Interviewer: What stands out on this target, 6-carboxy-5,6,7,8-tetrahydropterin synthase from Gammaproteobacteria?

Designer: A loop tyrosine, which the starting minibinder, 84 residues long, approaches with its first and third helices. Every structure and outcome here is computed rather than measured.

Interviewer: The target sequence is: MLDNNTFMIKVTIKHAFQAAVSLRNYDGPCAQLHGHTYKVSATFSAIKTTNDMVIDFYEAKKWIEETVKPLDYSHINTVKPFDRINPTSENICYWIYQTLQEKIPNSIAIQSVTLAENDTCHVTYEPDAKNQ

The starting binder is: GSSEERARRKRFRKQAKKKMEELSQKVKEEEGGDEELSEELEAEMEPIRKKLRDLDEDDPNFKAKAVLIMQEFKQALEERAARR

Folding the sequences together gives this model.
Amino acid sequence: MLDNNTFMIKVTIKHAFQAAVSLRNYDGPCAQLHGHTYKVSATFSAIKTTNDMVIDFYEAKKWIEETVKPLDYSHINTVKPFDRINPTSENICYWIYQTLQEKIPNSIAIQSVTLAENDTCHVTYEPDAKNQ
Amino acid sequence: GSSEERARRKRFRKQAKKKMEELSQKVKEEEGGDEELSEELEAEMEPIRKKLRDLDEDDPNFKAKAVLIMQEFKQALEERAARR
């Protein structure tokens, strides 16, 4: 049987959203408006302290859905802060991390956020451990 | 284009249509389920729904154009809510 404070667990939740973007200050094809099906993967961690669920999949799905809601079916260049910040997949991924961090309980940490703009290219943000 | 690319665009259009239905249904619920108001809403939104239906699957910018149509749909719903 599990006992209290025995191990860390990780949960990964995936979600997809549709959006259009154009890159500023760029001479390649991505400077033209184009669409992506973005796939987000967020990995959360917590210390398992009971036999009961410590990370609820239903709630974690809602955290991600609410985080990306302003981007879903949008021209991201018009959505704050991307009206000023270049909407690269790197910057979008980091923004998703920051926004998601605001929604989760203190007992849960984000291990990583991955944003894929297509089947072959993705970017991952892994936050640094605080002074550890 | 290729049959795979056309299939992807058909799925994308189907997903966008489903999202339009989801958004409009939420507004109908906010308006109390009134049949006359629901009919007015659908008539008001029909031109935008037609844009999505008529979007050429061979358009090289199909996905981006579909997203812009969806944004227009969302904005129209917001403007209707503001008028009430």

That tyrosine is the target's Y73. All edits are to the binder, each trial building on the best design so far, the incumbent. In helix 3, K63 lies against the target's G35 and H36 and hydrogen-bonds to its T37. Could K63Q give a tighter hold?

Designer: Yes, a tighter predicted hold, and this becomes the incumbent. Glutamine keeps those contacts and adds hydrogen bonds to the target's Q18 and H36 backbone. Its amide both donates and accepts, which probably suits these polar strands.

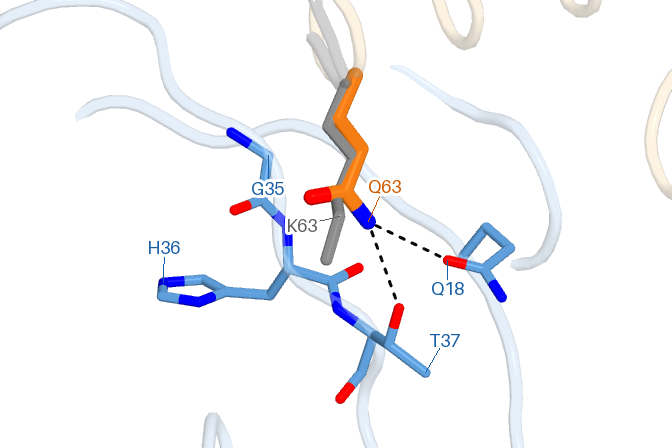
K63Q beside target Q18, G35, H36 and T37, with the old side chain gray, the new one orange and target residues blue. Only one of the repeated predictions is pictured each time, with dashes for its possible hydrogen bonds; the text follows the consensus of the predictions, so the two can differ.

Interviewer: K19, in helix 1, forms a salt bridge with the target's D72 and rests against Y73. Which way does affinity move with K19F?

Designer: Downward, in the prediction. Phenylalanine still meets Y73, but an uncharged ring cannot pair with D72, which may explain the decline.

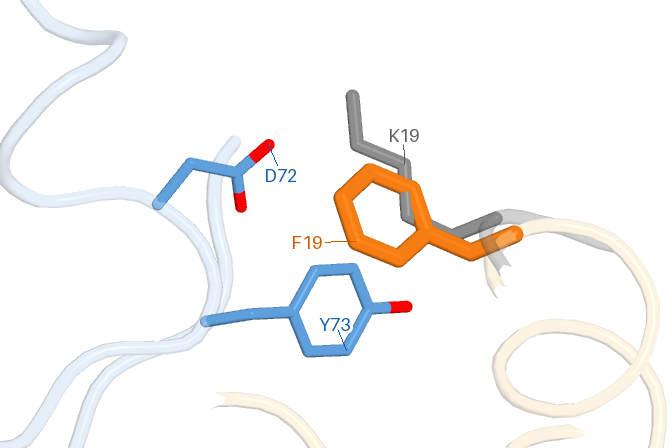
K19F with target D72 and Y73.

Interviewer: Also in helix 1, F12 contacts the target's Q18 and Y73, Q15 grazes both, and A16 grazes Y73. Would F12T/Q15K/A16L help or hurt?

Designer: It is predicted to hurt. Leucine sits more fully against Y73, but threonine only brushes Q18 and lysine only brushes Y73. Losing the broad aromatic surface may outweigh leucine's gain.

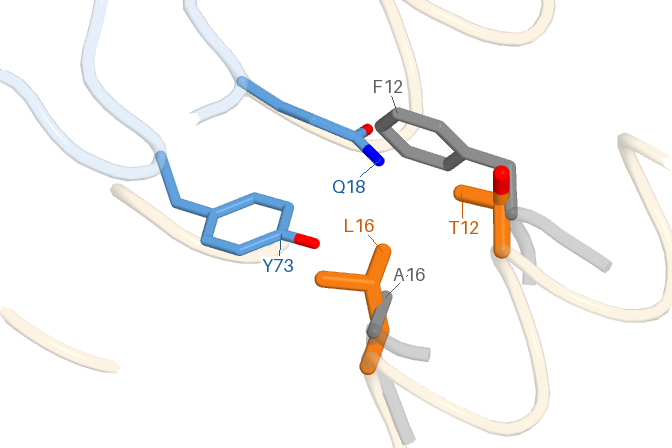
F12T and A16L with target Q18 and Y73.

Interviewer: In helix 3, L68 touches the target's L33 and H75, while Q71 touches its S74 and hydrogen-bonds to T78. Could changing both along with F12, in F12W/L68A/Q71L, tighten the hold?

Designer: No, the modelled hold is far looser, with no reliable placement of the binder. Alanine offers less hydrophobic surface, leucine cannot hydrogen-bond and tryptophan needs more room, so any could contribute.

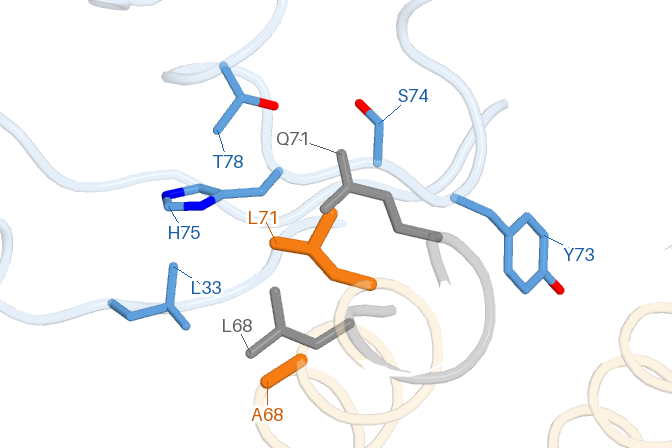
Q71L and L68A with target L33, S74, H75 and T78.

Interviewer: K26, in helix 1, sits near the target's K69. E4, in the same helix, and L37, in helix 2, make no lasting contact. Where does affinity go with E4A/K26E/L37D?

Designer: Predicted affinity goes upward, and all three edits are kept. None of the new residues settles against the target. Relieving repulsion between the lysines is a plausible reason, though K26E is never tried alone.

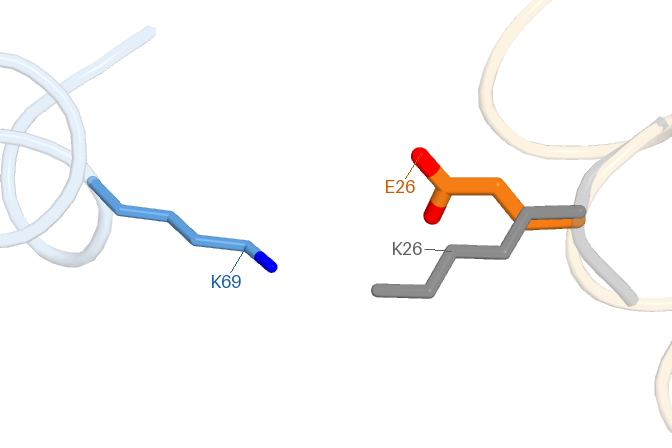
K26E with target K69.

Interviewer: K19 still meets the target's D72 and Y73. Would K19R help or hurt?

Designer: Hurt, the prediction says. Arginine stays against Y73 but loses the salt bridge despite its positive charge. Lysine's shape may fit this spot better.

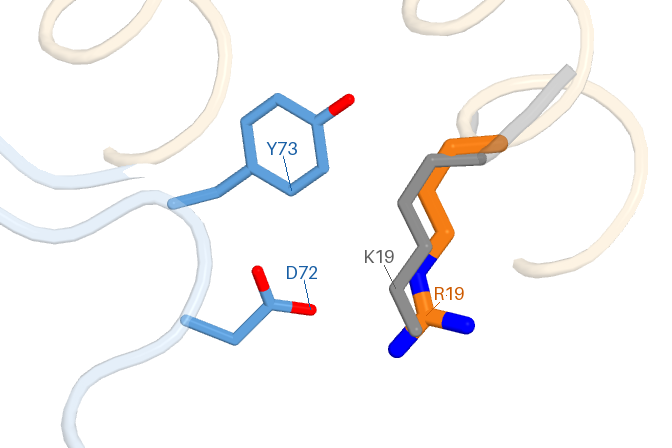
K19R with target D72 and Y73.

Interviewer: V67, in helix 3, nestles among the target's Q18, A19, A20, Y73 and S74. F12 touches Q18 and Y73, and Q63 bonds to the strands. Could F12K/Q63I/V67I strengthen the hold?

Designer: No, it is predicted to be much weaker. Lysine hydrogen-bonds to Q18 and T37 but leaves Y73, and I67 keeps valine's neighbours. I63 retains only G35, so losing glutamine's hydrogen bonds is one likely cost.

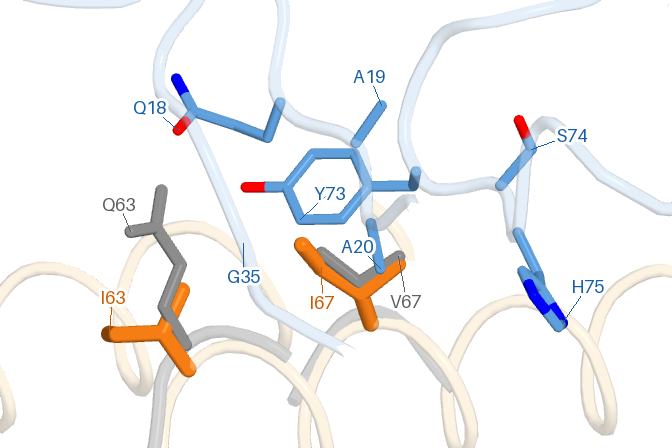
V67I and Q63I with target Q18, A19, A20, G35, Y73 and S74.

Interviewer: K74, in helix 3, hydrogen-bonds to the backbone of the target's D72 and Y73. Which direction does K74F take affinity?

Designer: Steeply downward, as computed. Phenylalanine leans on Y73, but those bonds disappear, as does the binder's K19 salt bridge. The loop's backbone carbonyls apparently need a donor, which this ring cannot supply.

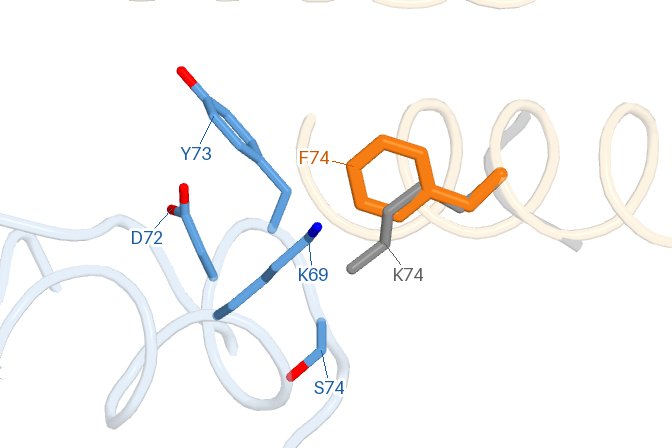
K74F with target K69, D72, Y73 and S74.

Interviewer: A16 now rests against the target's Y73, A64 in helix 3 against its L33 and H34, and V67 between strands and loop. Would A16I/A64I/V67I help or hurt?

Designer: It should hurt badly, and the prediction finds no dependable binding arrangement. Each edit adds branched bulk at a close contact, perhaps pushing the helices away.

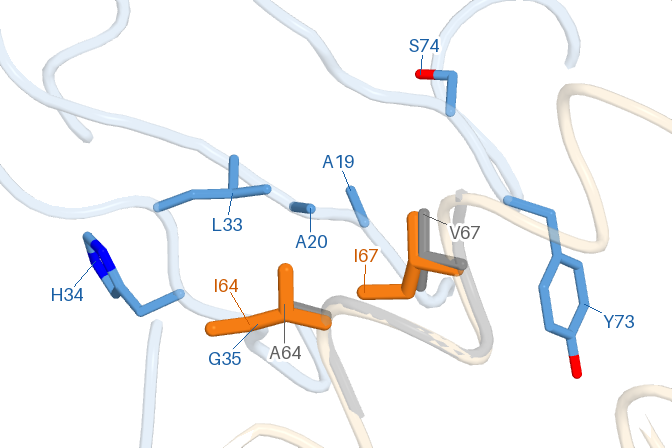
V67I and A64I, laid onto the earlier design's pose, with target A19, A20, L33, H34 and Y73.

Interviewer: E39 and D54, in helix 2, have no steady contact, while Q63 bonds to the target's Q18, H36 and T37. Could E39K/D54E/Q63F tighten the hold?

Designer: No, the expected hold is far looser. The helix 2 positions stay clear of the target, and phenylalanine merely skims G35. Again, losing the amide is a likely cause, though not an isolated one.

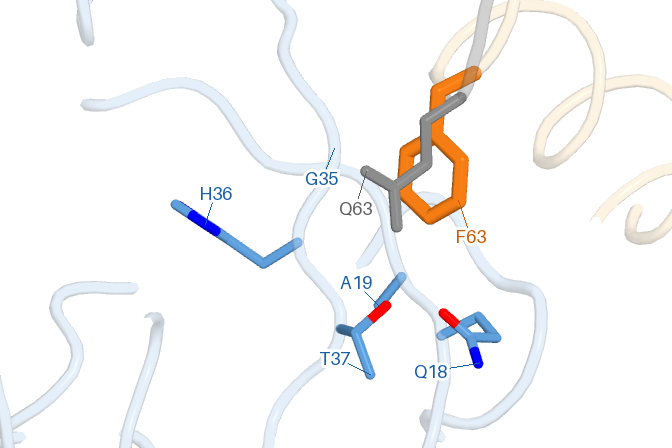
Q63F with target Q18, G35, H36 and T37.

Interviewer: K19 pairs with the target's D72, L68 covers its L33 and H75, and K74 binds its loop backbone. How does affinity move with K19L/L68P/K74R?

Designer: Far downward in the prediction, with no trustworthy pose. Proline tends to disrupt helices, and leucine cannot form a salt bridge, but the effects cannot be separated.

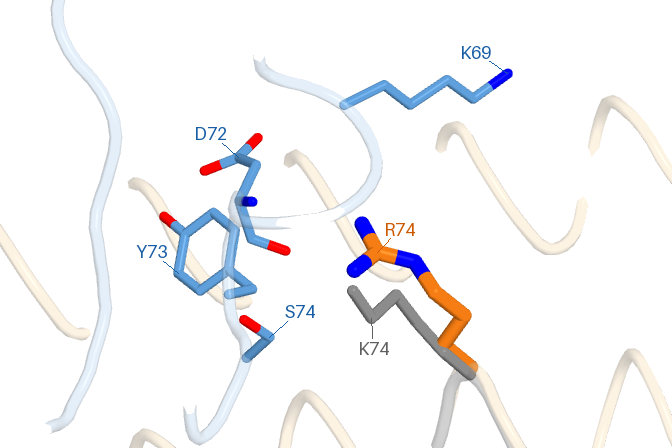
K74R, laid onto the earlier design's pose, with target K69, D72, Y73 and S74.

Interviewer: F12, Q63 and V67 all touch the target's Q18. Would F12D/Q63H/V67Q help or hurt?

Designer: It is predicted to hurt greatly, leaving the binder's position uncertain. Hydrophobic contacts give way to charged or polar groups that are probably costly to bury, and histidine may not reach glutamine's partners.

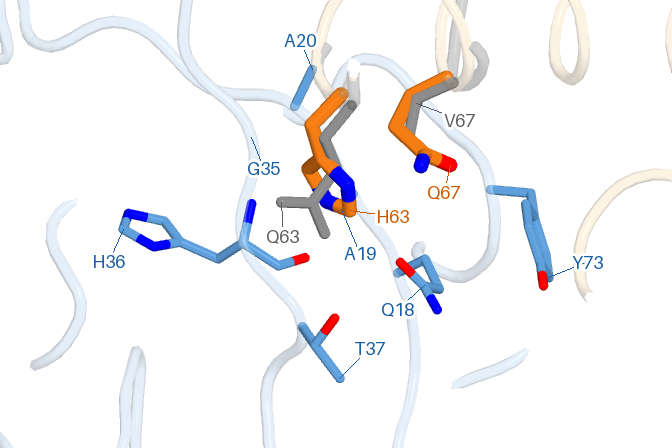
V67Q and Q63H with target Q18, A19, A20, H36, T37 and Y73.

Interviewer: The binder's loop residue N61 hydrogen-bonds to the backbone of the target's L33. A16 touches Y73, and L68 touches L33 and H75. Could A16S/N61T/L68Y improve the hold?

Designer: No, the modelled hold loosens. Serine hydrogen-bonds to Y73, and the new tyrosine bonds to H75 while still meeting L33. But threonine loses contact, and the binder's Q63 loses its bonds to Q18 and H36. The new bonds seemingly fail to compensate.

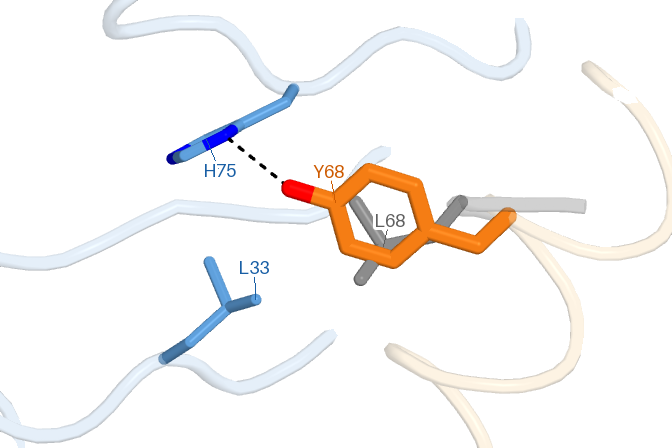
L68Y with target L33 and H75.

Interviewer: S3 and M20 in helix 1, and R53 in helix 2, have no stable target contact. Which way does affinity go with S3A/M20Q/R53E?

Designer: Upward, by prediction, making this the incumbent. The new residues stay off the target too, so contacts don't explain the gain.

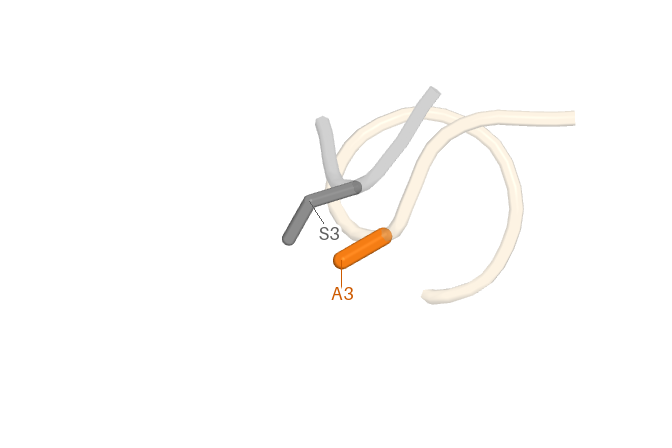
S3A, with no target residue close enough to be drawn.

Interviewer: F12 still touches the target's Q18 and Y73, A16 its Y73, and L68 its L33 and H75. Would F12W/A16I/L68V help or hurt?

Designer: The prediction is that it hurts. Isoleucine keeps Y73, but tryptophan only grazes Q18 and T37, and the shorter valine scarcely reaches L33 and H75. Poorer packing is the likely cost.

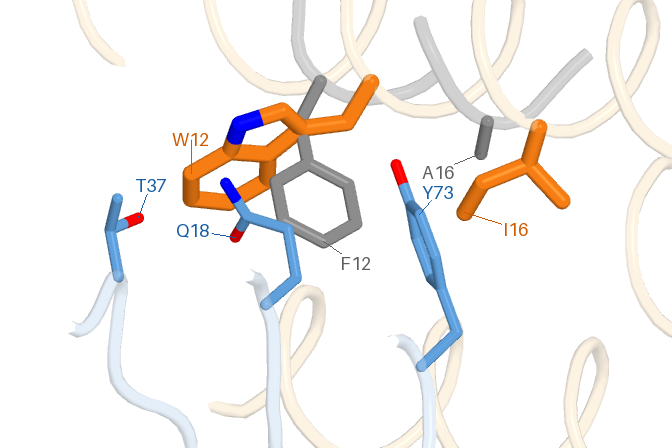
F12W and A16I with target Q18, T37 and Y73.

Interviewer: A64 sits against the target's L33 and H34, whereas G32 in a loop and E40 in helix 2 make no lasting contact. Could G32D/E40K/A64G tighten the hold?

Designer: No, a looser hold is predicted. The other two positions stay away, while glycine only brushes the target's A20 and L33 through G35. The binder's A16 also loses Y73. Alanine's methyl may both fill space and steady the helix.

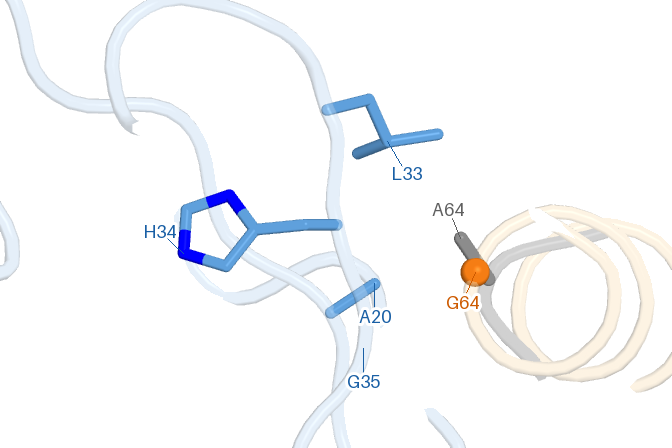
A64G with target A20, L33, H34 and G35.

Interviewer: In this incumbent, K19 touches only the target's Y73. Q71 touches S74 and H75 and bonds to T78, and K74 binds the loop backbone. Where does K19R/Q71E/K74R send affinity?

Designer: Sharply downward, as modelled, and the binder adopts a different pose. Neither arginine keeps a steady contact, and glutamate lands by the target's Q18, G35 and H36, hydrogen-bonding to T37. The original residues may together set the binder's orientation.

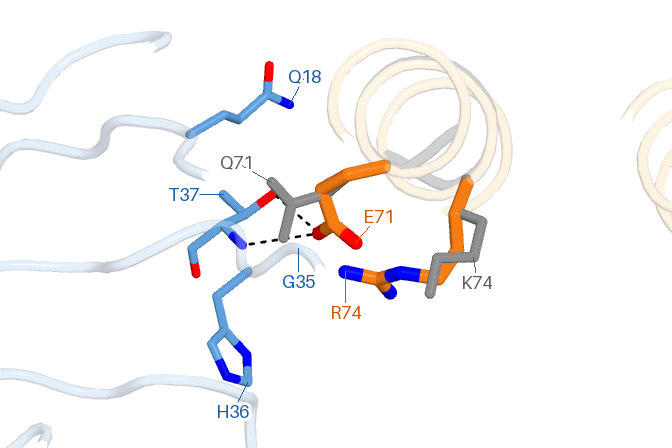
Q71E and K74R, with the old binder laid onto the new pose, beside target Q18, G35, H36 and T37.

Interviewer: M70, in helix 3, lies against the target's Y73, F12 against Q18 and Y73, and A64 against L33 and H34. Would F12Y/A64K/M70L help or hurt?

Designer: Hurt, and heavily, in the prediction. K64 and L70 keep the same neighbours, but Y12 loses Y73, and the binder's N61 and Q63 lose their bonds to the target backbone. Lysine's bulk may pry that region apart.

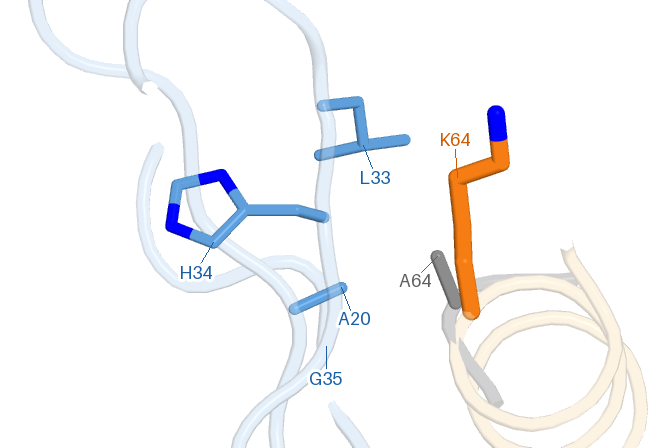
A64K with target A20, L33, H34 and G35.

Interviewer: Which design comes out best overall?

Designer: The one carrying K63Q, E4A/K26E/L37D and S3A/M20Q/R53E. It has a confidently modelled interface and is predicted to bind far better than the start.

Its sequence is: GSAAERARRKRFRKQAKKKQEELSQEVKEEEGGDEEDSEELEAEMEPIRKKLEDLDEDDPNFQAKAVLIMQEFKQALEERAARR

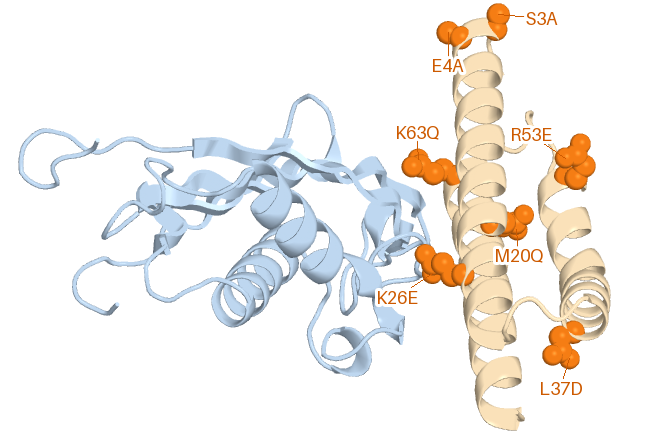
The final complex, with the target pale blue, the binder pale orange and side chains that differ from the start as orange spheres.

Interviewer: What does this target want from a binder?

Designer: The predictions favor surrounding the target's Y73 with the binder's F12, A16, K19, V67 and M70, while K74 donates hydrogen bonds to the loop backbone. Lysine beats phenylalanine and arginine at binder position 19, although its salt bridge is absent from the final model.

They also favor binder amides in polar spots: Q63 against the target's Q18, H36 and T37, N61 at its L33 backbone, and Q71 at its T78. Between these, the binder's compact A64 and V67 fit closely, and its L68 covers the target's L33 and H75.

They argue against replacing the binder's Q63 or K74 with hydrophobic residues, adding bulk at 64 or 67, shortening 68, putting proline in helix 3, or placing positive charge near the target's K69. The evidence is firmest at binder positions 19, 63 and 74, where single edits are tried; the rest is inferred from combined edits.